Student: The target is UPF0179 protein ENT95_02155 from a Candidatus Bathyarchaeota archaeon.

Target sequence: MVGGRDKRIRTIVTLVGVGQAKVGELFVHKGSGVKCAECRYFNVCVKNLESGRLYRIVGLRNRVLKCEVYEVDMRVVEVVEAEILAAVPSKQAIKGVLLIFCSQRCEKQDCNNYDLCLPEYLRDGDRCEVVEVYGSISCPKGLQLSRVLLRRAPPS

Starting binder: MNKNWSKKDKKLLSNFLAVFYMQLIAIEGYSRPTKKELEEEMFRMARGLYSDKKKSKRVLKLLKEYLQ

Here is the predicted structure of the unmutated complex.
Amino acid sequence: MVGGRDKRIRTIVTLVGVGQAKVGELFVHKGSGVKCAECRYFNVCVKNLESGRLYRIVGLRNRVLKCEVYEVDMRVVEVVEAEILAAVPSKQAIKGVLLIFCSQRCEKQDCNNYDLCLPEYLRDGDRCEVVEVYGSISCPKGLQLSRVLLRRAPPS
Amino acid sequence: MNKNWSKKDKKLLSNFLAVFYMQLIAIEGYSRPTKKELEEEMFRMARGLYSDKKKSKRVLKLLKEYLQ
Repeated sequence: MVGGRDKRIRTIVTLVGVGQAKVGELFVHKGSGVKCAECRYFNVCVKNLESGRLYRIVGLRNRVLKCEVYEVDMRVVEVVEAEILAAVPSKQAIKGVLLIFCSQRCEKQDCNNYDLCLPEYLRDGDRCEVVEVYGSISCPKGLQLSRVLLRRAPPS
Repeated sequence: MNKNWSKKDKKLLSNFLAVFYMQLIAIEGYSRPTKKELEEEMFRMARGLYSDKKKSKRVLKLLKEYLQ
């Protein structure tokens, strides 16, 4: 059920600019500026997120505070790491199965499926659960690939 | 930065951009946003980022000049 009762989804509390604090909003965590390491909010604002990963805001809290480094208003929000669309070998495309993600390293940047084969927010070696299978995709190189929705697995 | 801007204005825009890029908006389908989509998000964020409405208006003006 899509009602947010999936026990395998880890919710993280963090800070985002109040102008970006909307449920459903997606953002990439890019890390922090140099001075943020000395900020009293560093652990909740920066350290609890992994740089280069995609997050989705799933909840807002009633706390706004001021970022003393950049002099902007920040809101406390709840995020999850987003599920990522990707192409995987069709033999691995089984709903509920764990796989080790490896990009297809395709050099055809004009391919309609380029972003699926080289998803920006996954890295080779990521442990992922196949959340959904959407079917096979065309590959000019003849690879047997399927479009799937991947969720990075928590440590067991 | 526009060299006709004060030091305060340069800092204000620089701080806004730093926060914007620290948590870079991602657009529908987990694709990389286009330049236009990124700019539209900058304006949306600038309208709501500051409790001080004078600050928001100033950032919006600077951002329009910066993106031209």

All structures and binding effects here are a prediction model's best guesses, not measurements.

What does the binder mutation L49A do?

Tutor: Loop residue L49 rests against target G17 and V72 and shares a backbone hydrogen bond with D73. With alanine, the modelled interaction gets stronger, and this mutant becomes the working design. Only the backbone bond remains, but binder V19 now reaches target M74, and binder Q23 switches its hydrogen bond from target L15 to H29. A smaller residue may let the binder settle better.

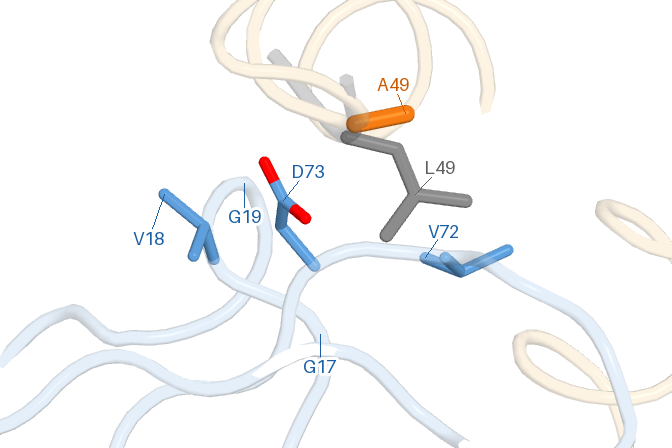
L49A near target G17, V72 and D73, with the old side chain gray, the new one orange and target residues blue. Each close-up shows one of several predicted models, with close polar atoms joined by dashes; only those that persist from model to model count as bonds in the text.

Student: In the first helix, N15 touches target Y70 and hydrogen-bonds to its backbone. What about N15I?

Tutor: The modelled interface deteriorates sharply, leaving no reliable pose to inspect. Isoleucine's side chain cannot make that hydrogen bond, which probably contributes.

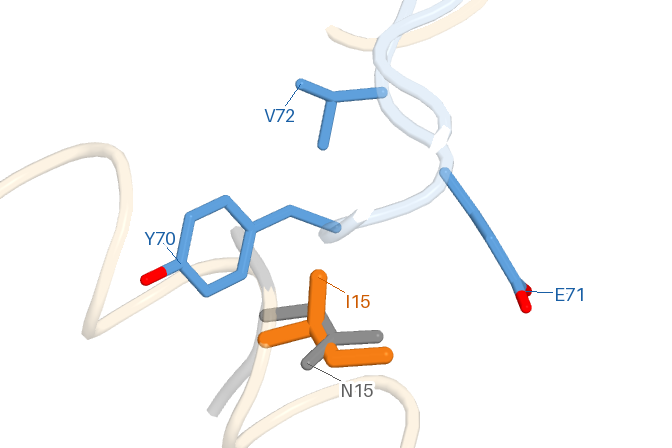
N15I beside target Y70, E71 and V72.

Student: And N15K, at the same spot?

Tutor: It is predicted to diminish binding. Lysine still touches target Y70 and adds a salt bridge to E71, but that apparently cannot replace asparagine's bond to the backbone.

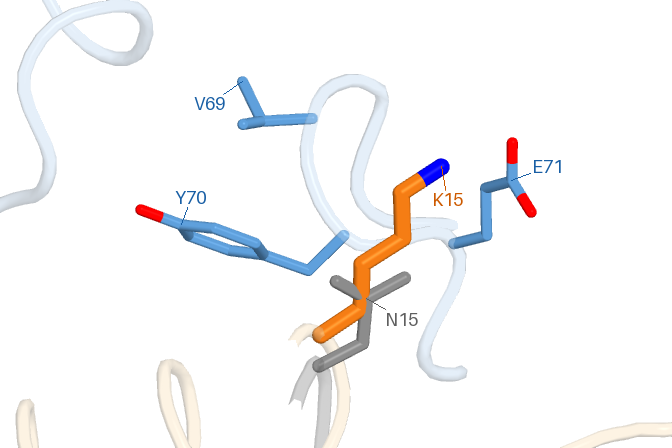
N15K beside target V69, Y70 and E71.

Student: Strand residue Q23 contacts target Q20, F27 and H29. How does Q23L fare?

Tutor: The modelled interaction gets weaker. Leucine lies against target V16 and F27 and keeps the backbone bond to Q20, but cannot hydrogen-bond to H29. The site seems to need a polar tip.

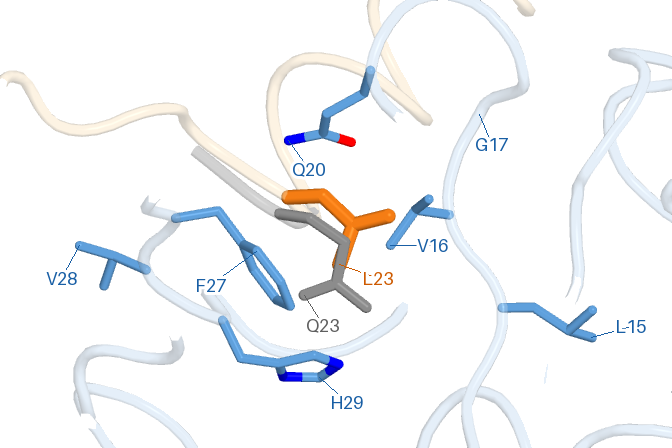
Q23L among target V16, Q20, F27 and H29.

Student: Loop residue S51 bonds to target D73 through both backbone and side chain. What happens with S51K?

Tutor: It is predicted to be harmless, with no gain, so serine stays. Only the backbone bond survives, suggesting the hydroxyl is dispensable.

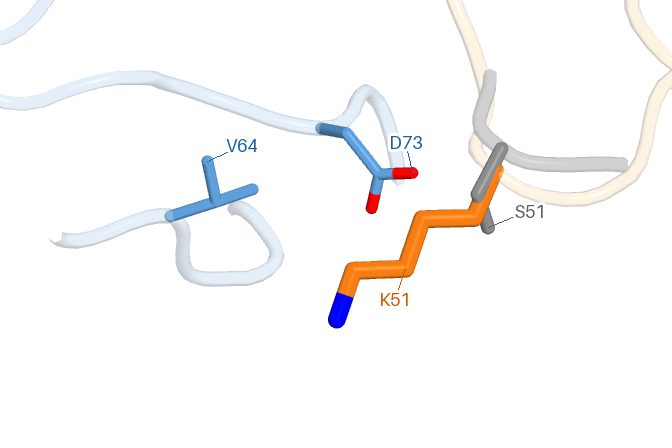
S51K near target V64 and D73.

Student: A49 has its backbone bond to target D73. What does A49Y do?

Tutor: Tyrosine is predicted to be harmful. It reaches target V72, but the D73 bond goes, along with the contacts gained through L49A. Bulk here probably shifts how the binder sits.

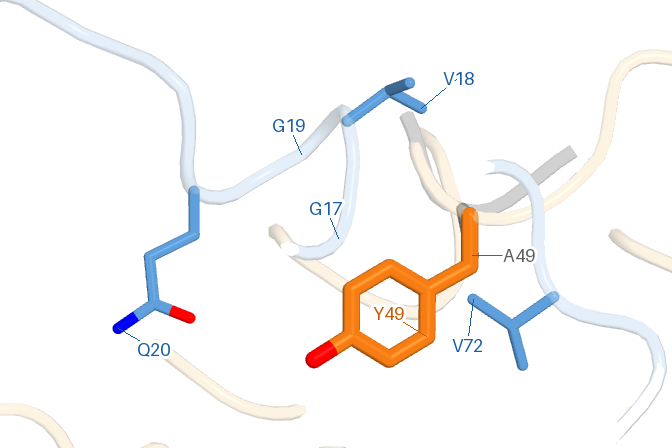
A49Y near target G17, G19 and V72.

Student: In the strand, I25 leans on target Q20 and E25. What about I25N?

Tutor: The modelled interface deteriorates. Asparagine only grazes that patch, and binder Q23 loses target F27 and H29. Perhaps the amide sheds water without finding a good partner.

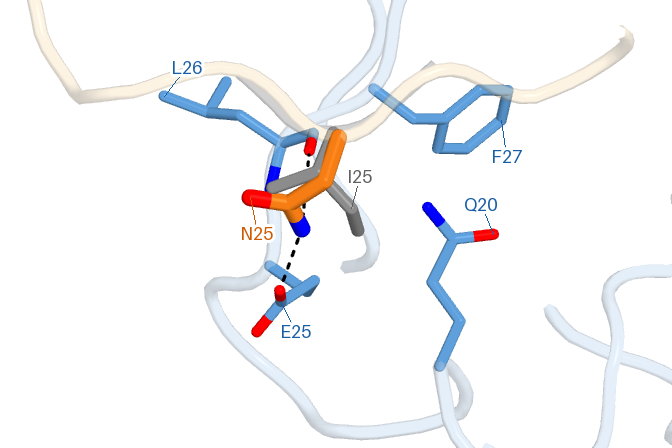
I25N beside target Q20, E25, L26 and F27.

Student: M22, in the first helix, touches target S32 and Y70 and pairs backbones with K30. How does M22W do?

Tutor: It is predicted to diminish binding. Tryptophan keeps the backbone bond, spreads over target K30 through G33 and hydrogen-bonds to Y70. Those additions don't explain the loss, though binder Q23 lets go of target H29, so the ring may displace its neighbors.

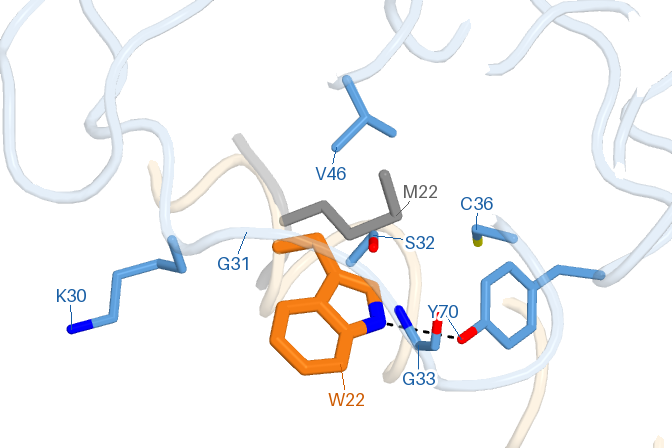
M22W among target K30, G31, S32, G33 and Y70.

Student: Just past the strand, A26 touches target L26 and pairs with its backbone. And A26Y?

Tutor: The modelled interaction gets much weaker. Tyrosine retains those contacts and adds target L54 and Y121, while binder Q23 again loses target H29. The ring may strain the strand pairing, but the contacts hardly explain so large a drop.

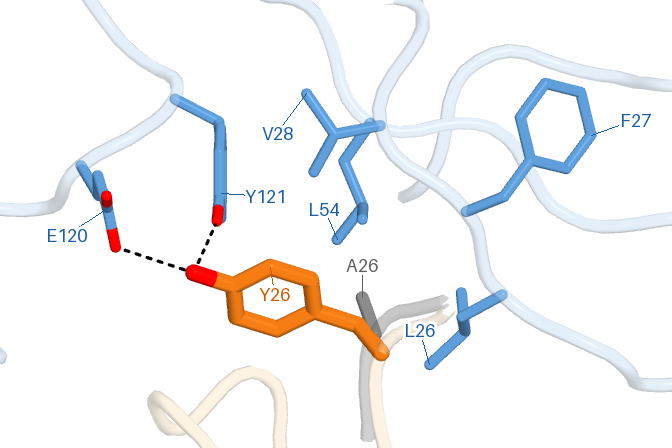
A26Y near target L26, L54 and Y121.

Student: Back at I25, against target Q20 and E25, what does I25P do?

Tutor: Proline is predicted to boost binding, and joins L49A in the working design. It only brushes target Q20, L26 and F27, while binder Y30 gains contact with target L26. Asparagine also makes little contact, so the benefit may come from proline holding the backbone in a suitable shape.

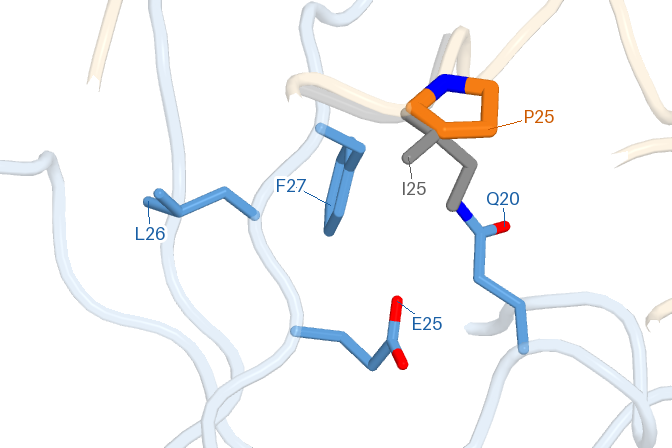
I25P beside target Q20, E25, L26 and F27.

Student: Loop residue Y30 now touches target L26 and L54 and hydrogen-bonds to R56 and E83. What about Y30L?

Tutor: Predicted binding holds level, and tyrosine stays. Leucine finds no lasting partner, so those contacts apparently contribute little.

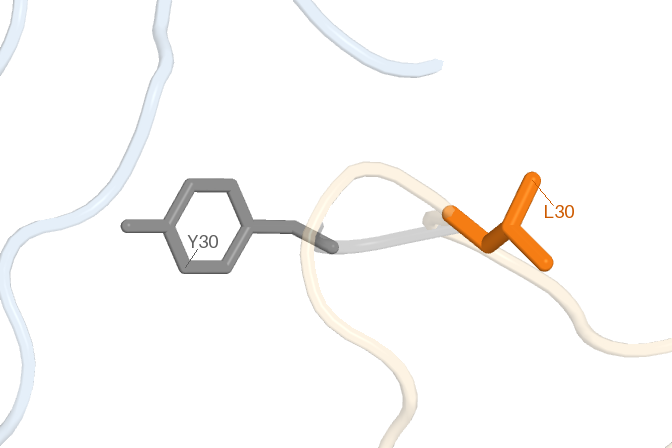
Y30L, with the old binder laid onto the new pose and no target residue close enough to draw.

Student: M45, in the second helix, sits against target G19 and Q20. How does M45Q fare?

Tutor: The modelled interface improves, and the working design takes on this mutation. Glutamine touches the same residues. Elsewhere, binder E28 regains a salt bridge to target R56, while binder Y30 and S51 each lose a hydrogen bond. An amide may suit this polar spot, though the contacts give no clear reason.

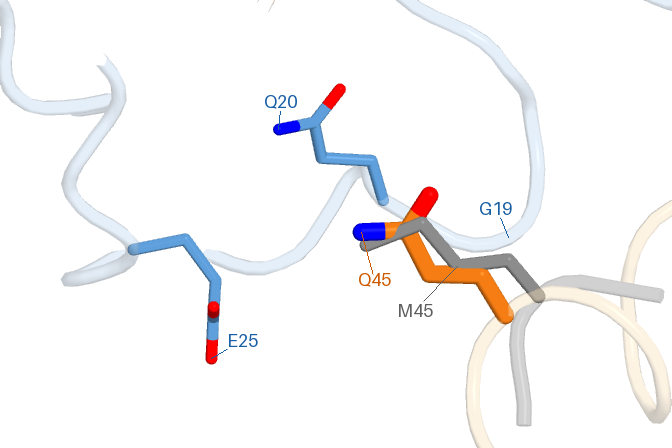
M45Q near target G19, Q20 and E25.

Student: V19, in the first helix, nestles against target Y70, V72 and M74. And V19I?

Tutor: It is predicted to be harmless, but isn't kept. Isoleucine meets the same hydrophobic patch, which seems to have room for another carbon without rewarding it.

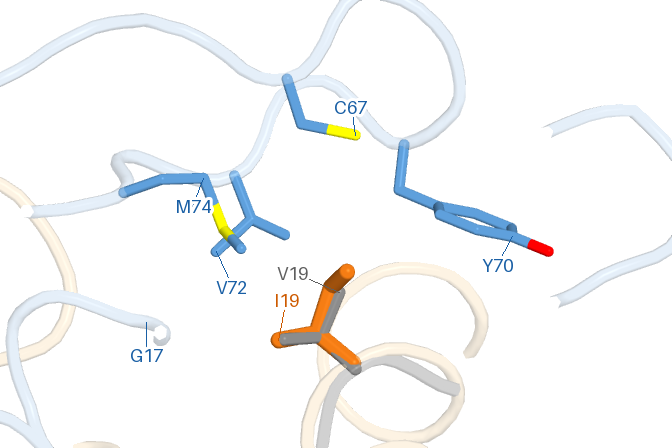
V19I against target Y70, V72 and M74.

Student: A49 now only skims target V18, G19 and D73. What does A49G do?

Tutor: The modelled interaction is about as strong, so alanine remains. Glycine skims the same residues, which fits the idea that smallness is what matters here.

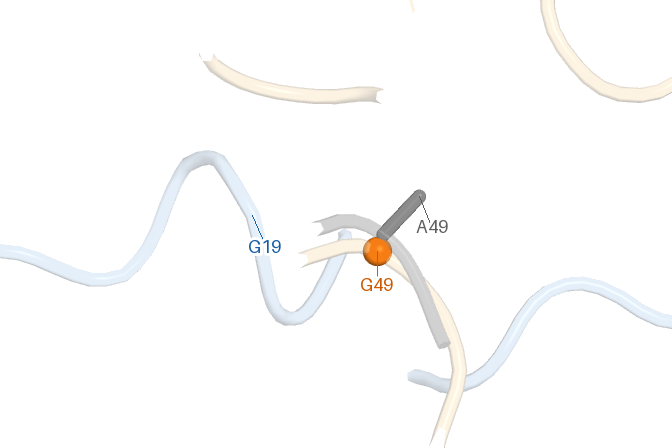
A49G beside target G19.

Student: E39, in the second helix, has no stable contact with the target. What about E39K?

Tutor: Reversing the charge is predicted to be neutral. Lysine also finds no partner, presumably because the position lies outside the interface.

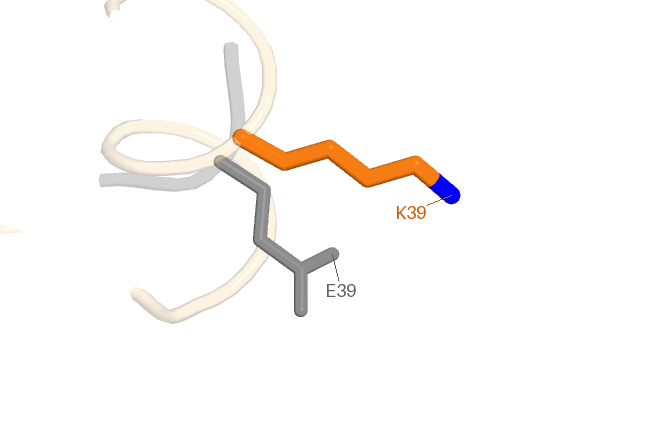
E39K, with no target residue close enough to draw.

Student: S51 now holds target D73 through its backbone alone. What happens with S51R?

Tutor: The modelled interface is no better or worse. Arginine keeps that bond, touches target V64 and forms a salt bridge with D73. Exposure to water may make the bridge worth little.

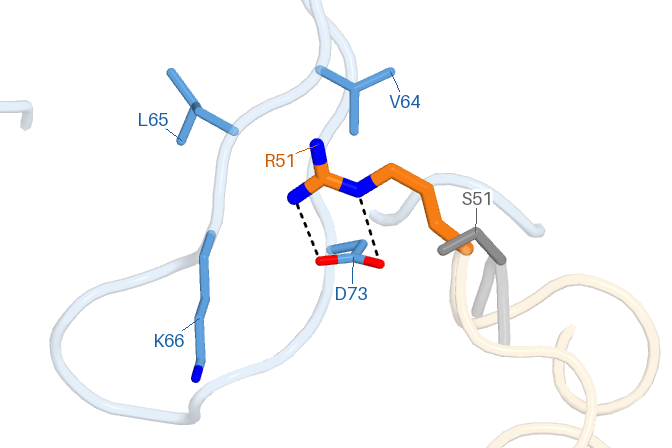
S51R near target V64, K66 and D73.

Student: In the working design, Y30 rests on target L85. How does Y30D do?

Tutor: This mutant shows no real change in predicted binding. Aspartate touches target D115 instead, again suggesting a tolerant position.

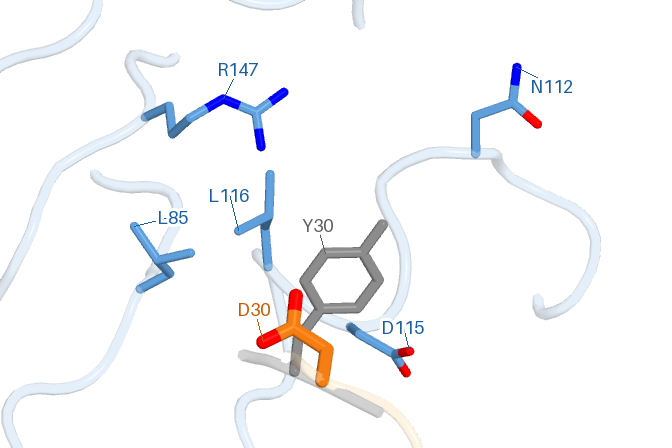
Y30D near target L85 and D115.

Student: Strand residue L24 pairs backbones with target V28 and lies along K30. And L24R?

Tutor: It is predicted to be harmless. Arginine keeps both contacts and forms a salt bridge with target E120, but binder R32 loses its own bridge there, and target K30 brings a like charge close. These effects may cancel.

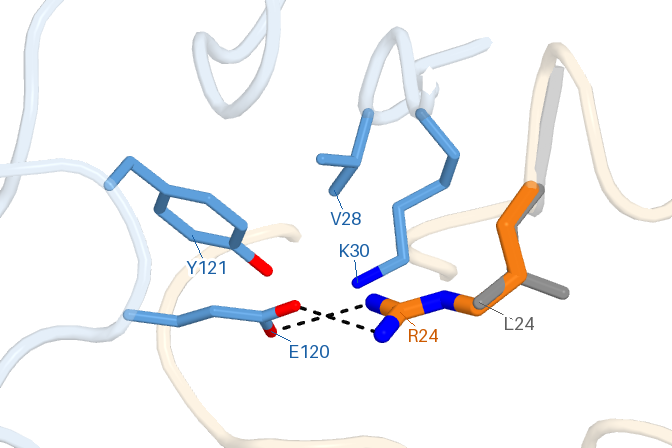
L24R among target V28, K30 and E120.

Student: A18, in the first helix, touches target Y70. What does A18E do?

Tutor: The modelled interaction stays much the same. Glutamate also touches target Y70, and its charge seems to add nothing.

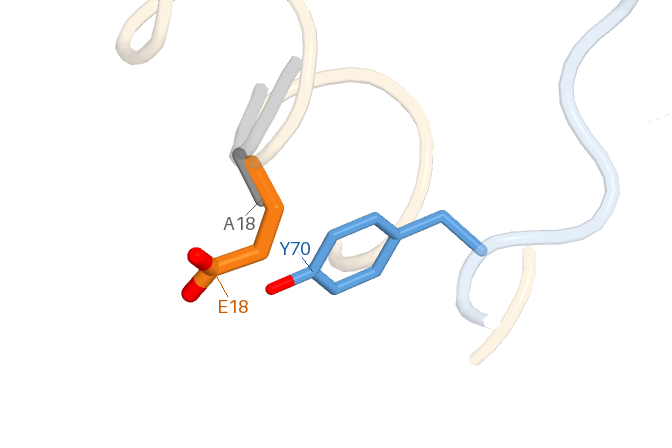
A18E beside target Y70.

Student: Which design ranks best overall?

Tutor: The one carrying L49A, I25P and M45Q. It is predicted to bind far better than the start, with a confidently modelled interface.

Its sequence: MNKNWSKKDKKLLSNFLAVFYMQLPAIEGYSRPTKKELEEEMFRQARGAYSDKKKSKRVLKLLKEYLQ

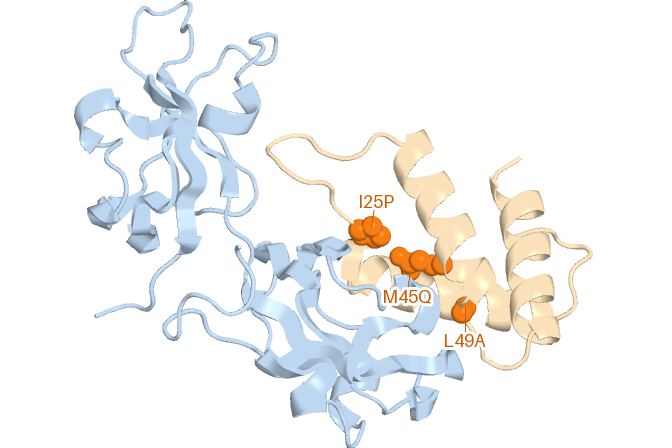
The whole final complex, with the target pale blue, the binder pale orange and the side chains of A49, P25 and Q45 as orange spheres.

Student: What does this target want from a binder?

Tutor: The predictions favor backbone pairing of binder M22, L24 and A26 with target K30, V28 and L26, alongside a helix covering target Y70, V72 and M74. In that helix, they favor asparagine at 15 to bond with target Y70's backbone, and valine or isoleucine at 19. Elsewhere on the binder, they prefer glutamine at 23 and 45, proline at 25, and alanine or glycine at 49. Positions 18, 24, 30, 39 and 51 accept the substitutions tried.

They argue against replacing the amides at 15 and 23, placing asparagine at 25, or putting large aromatic rings at 22, 26 or 49, even where those rings touch more of the target.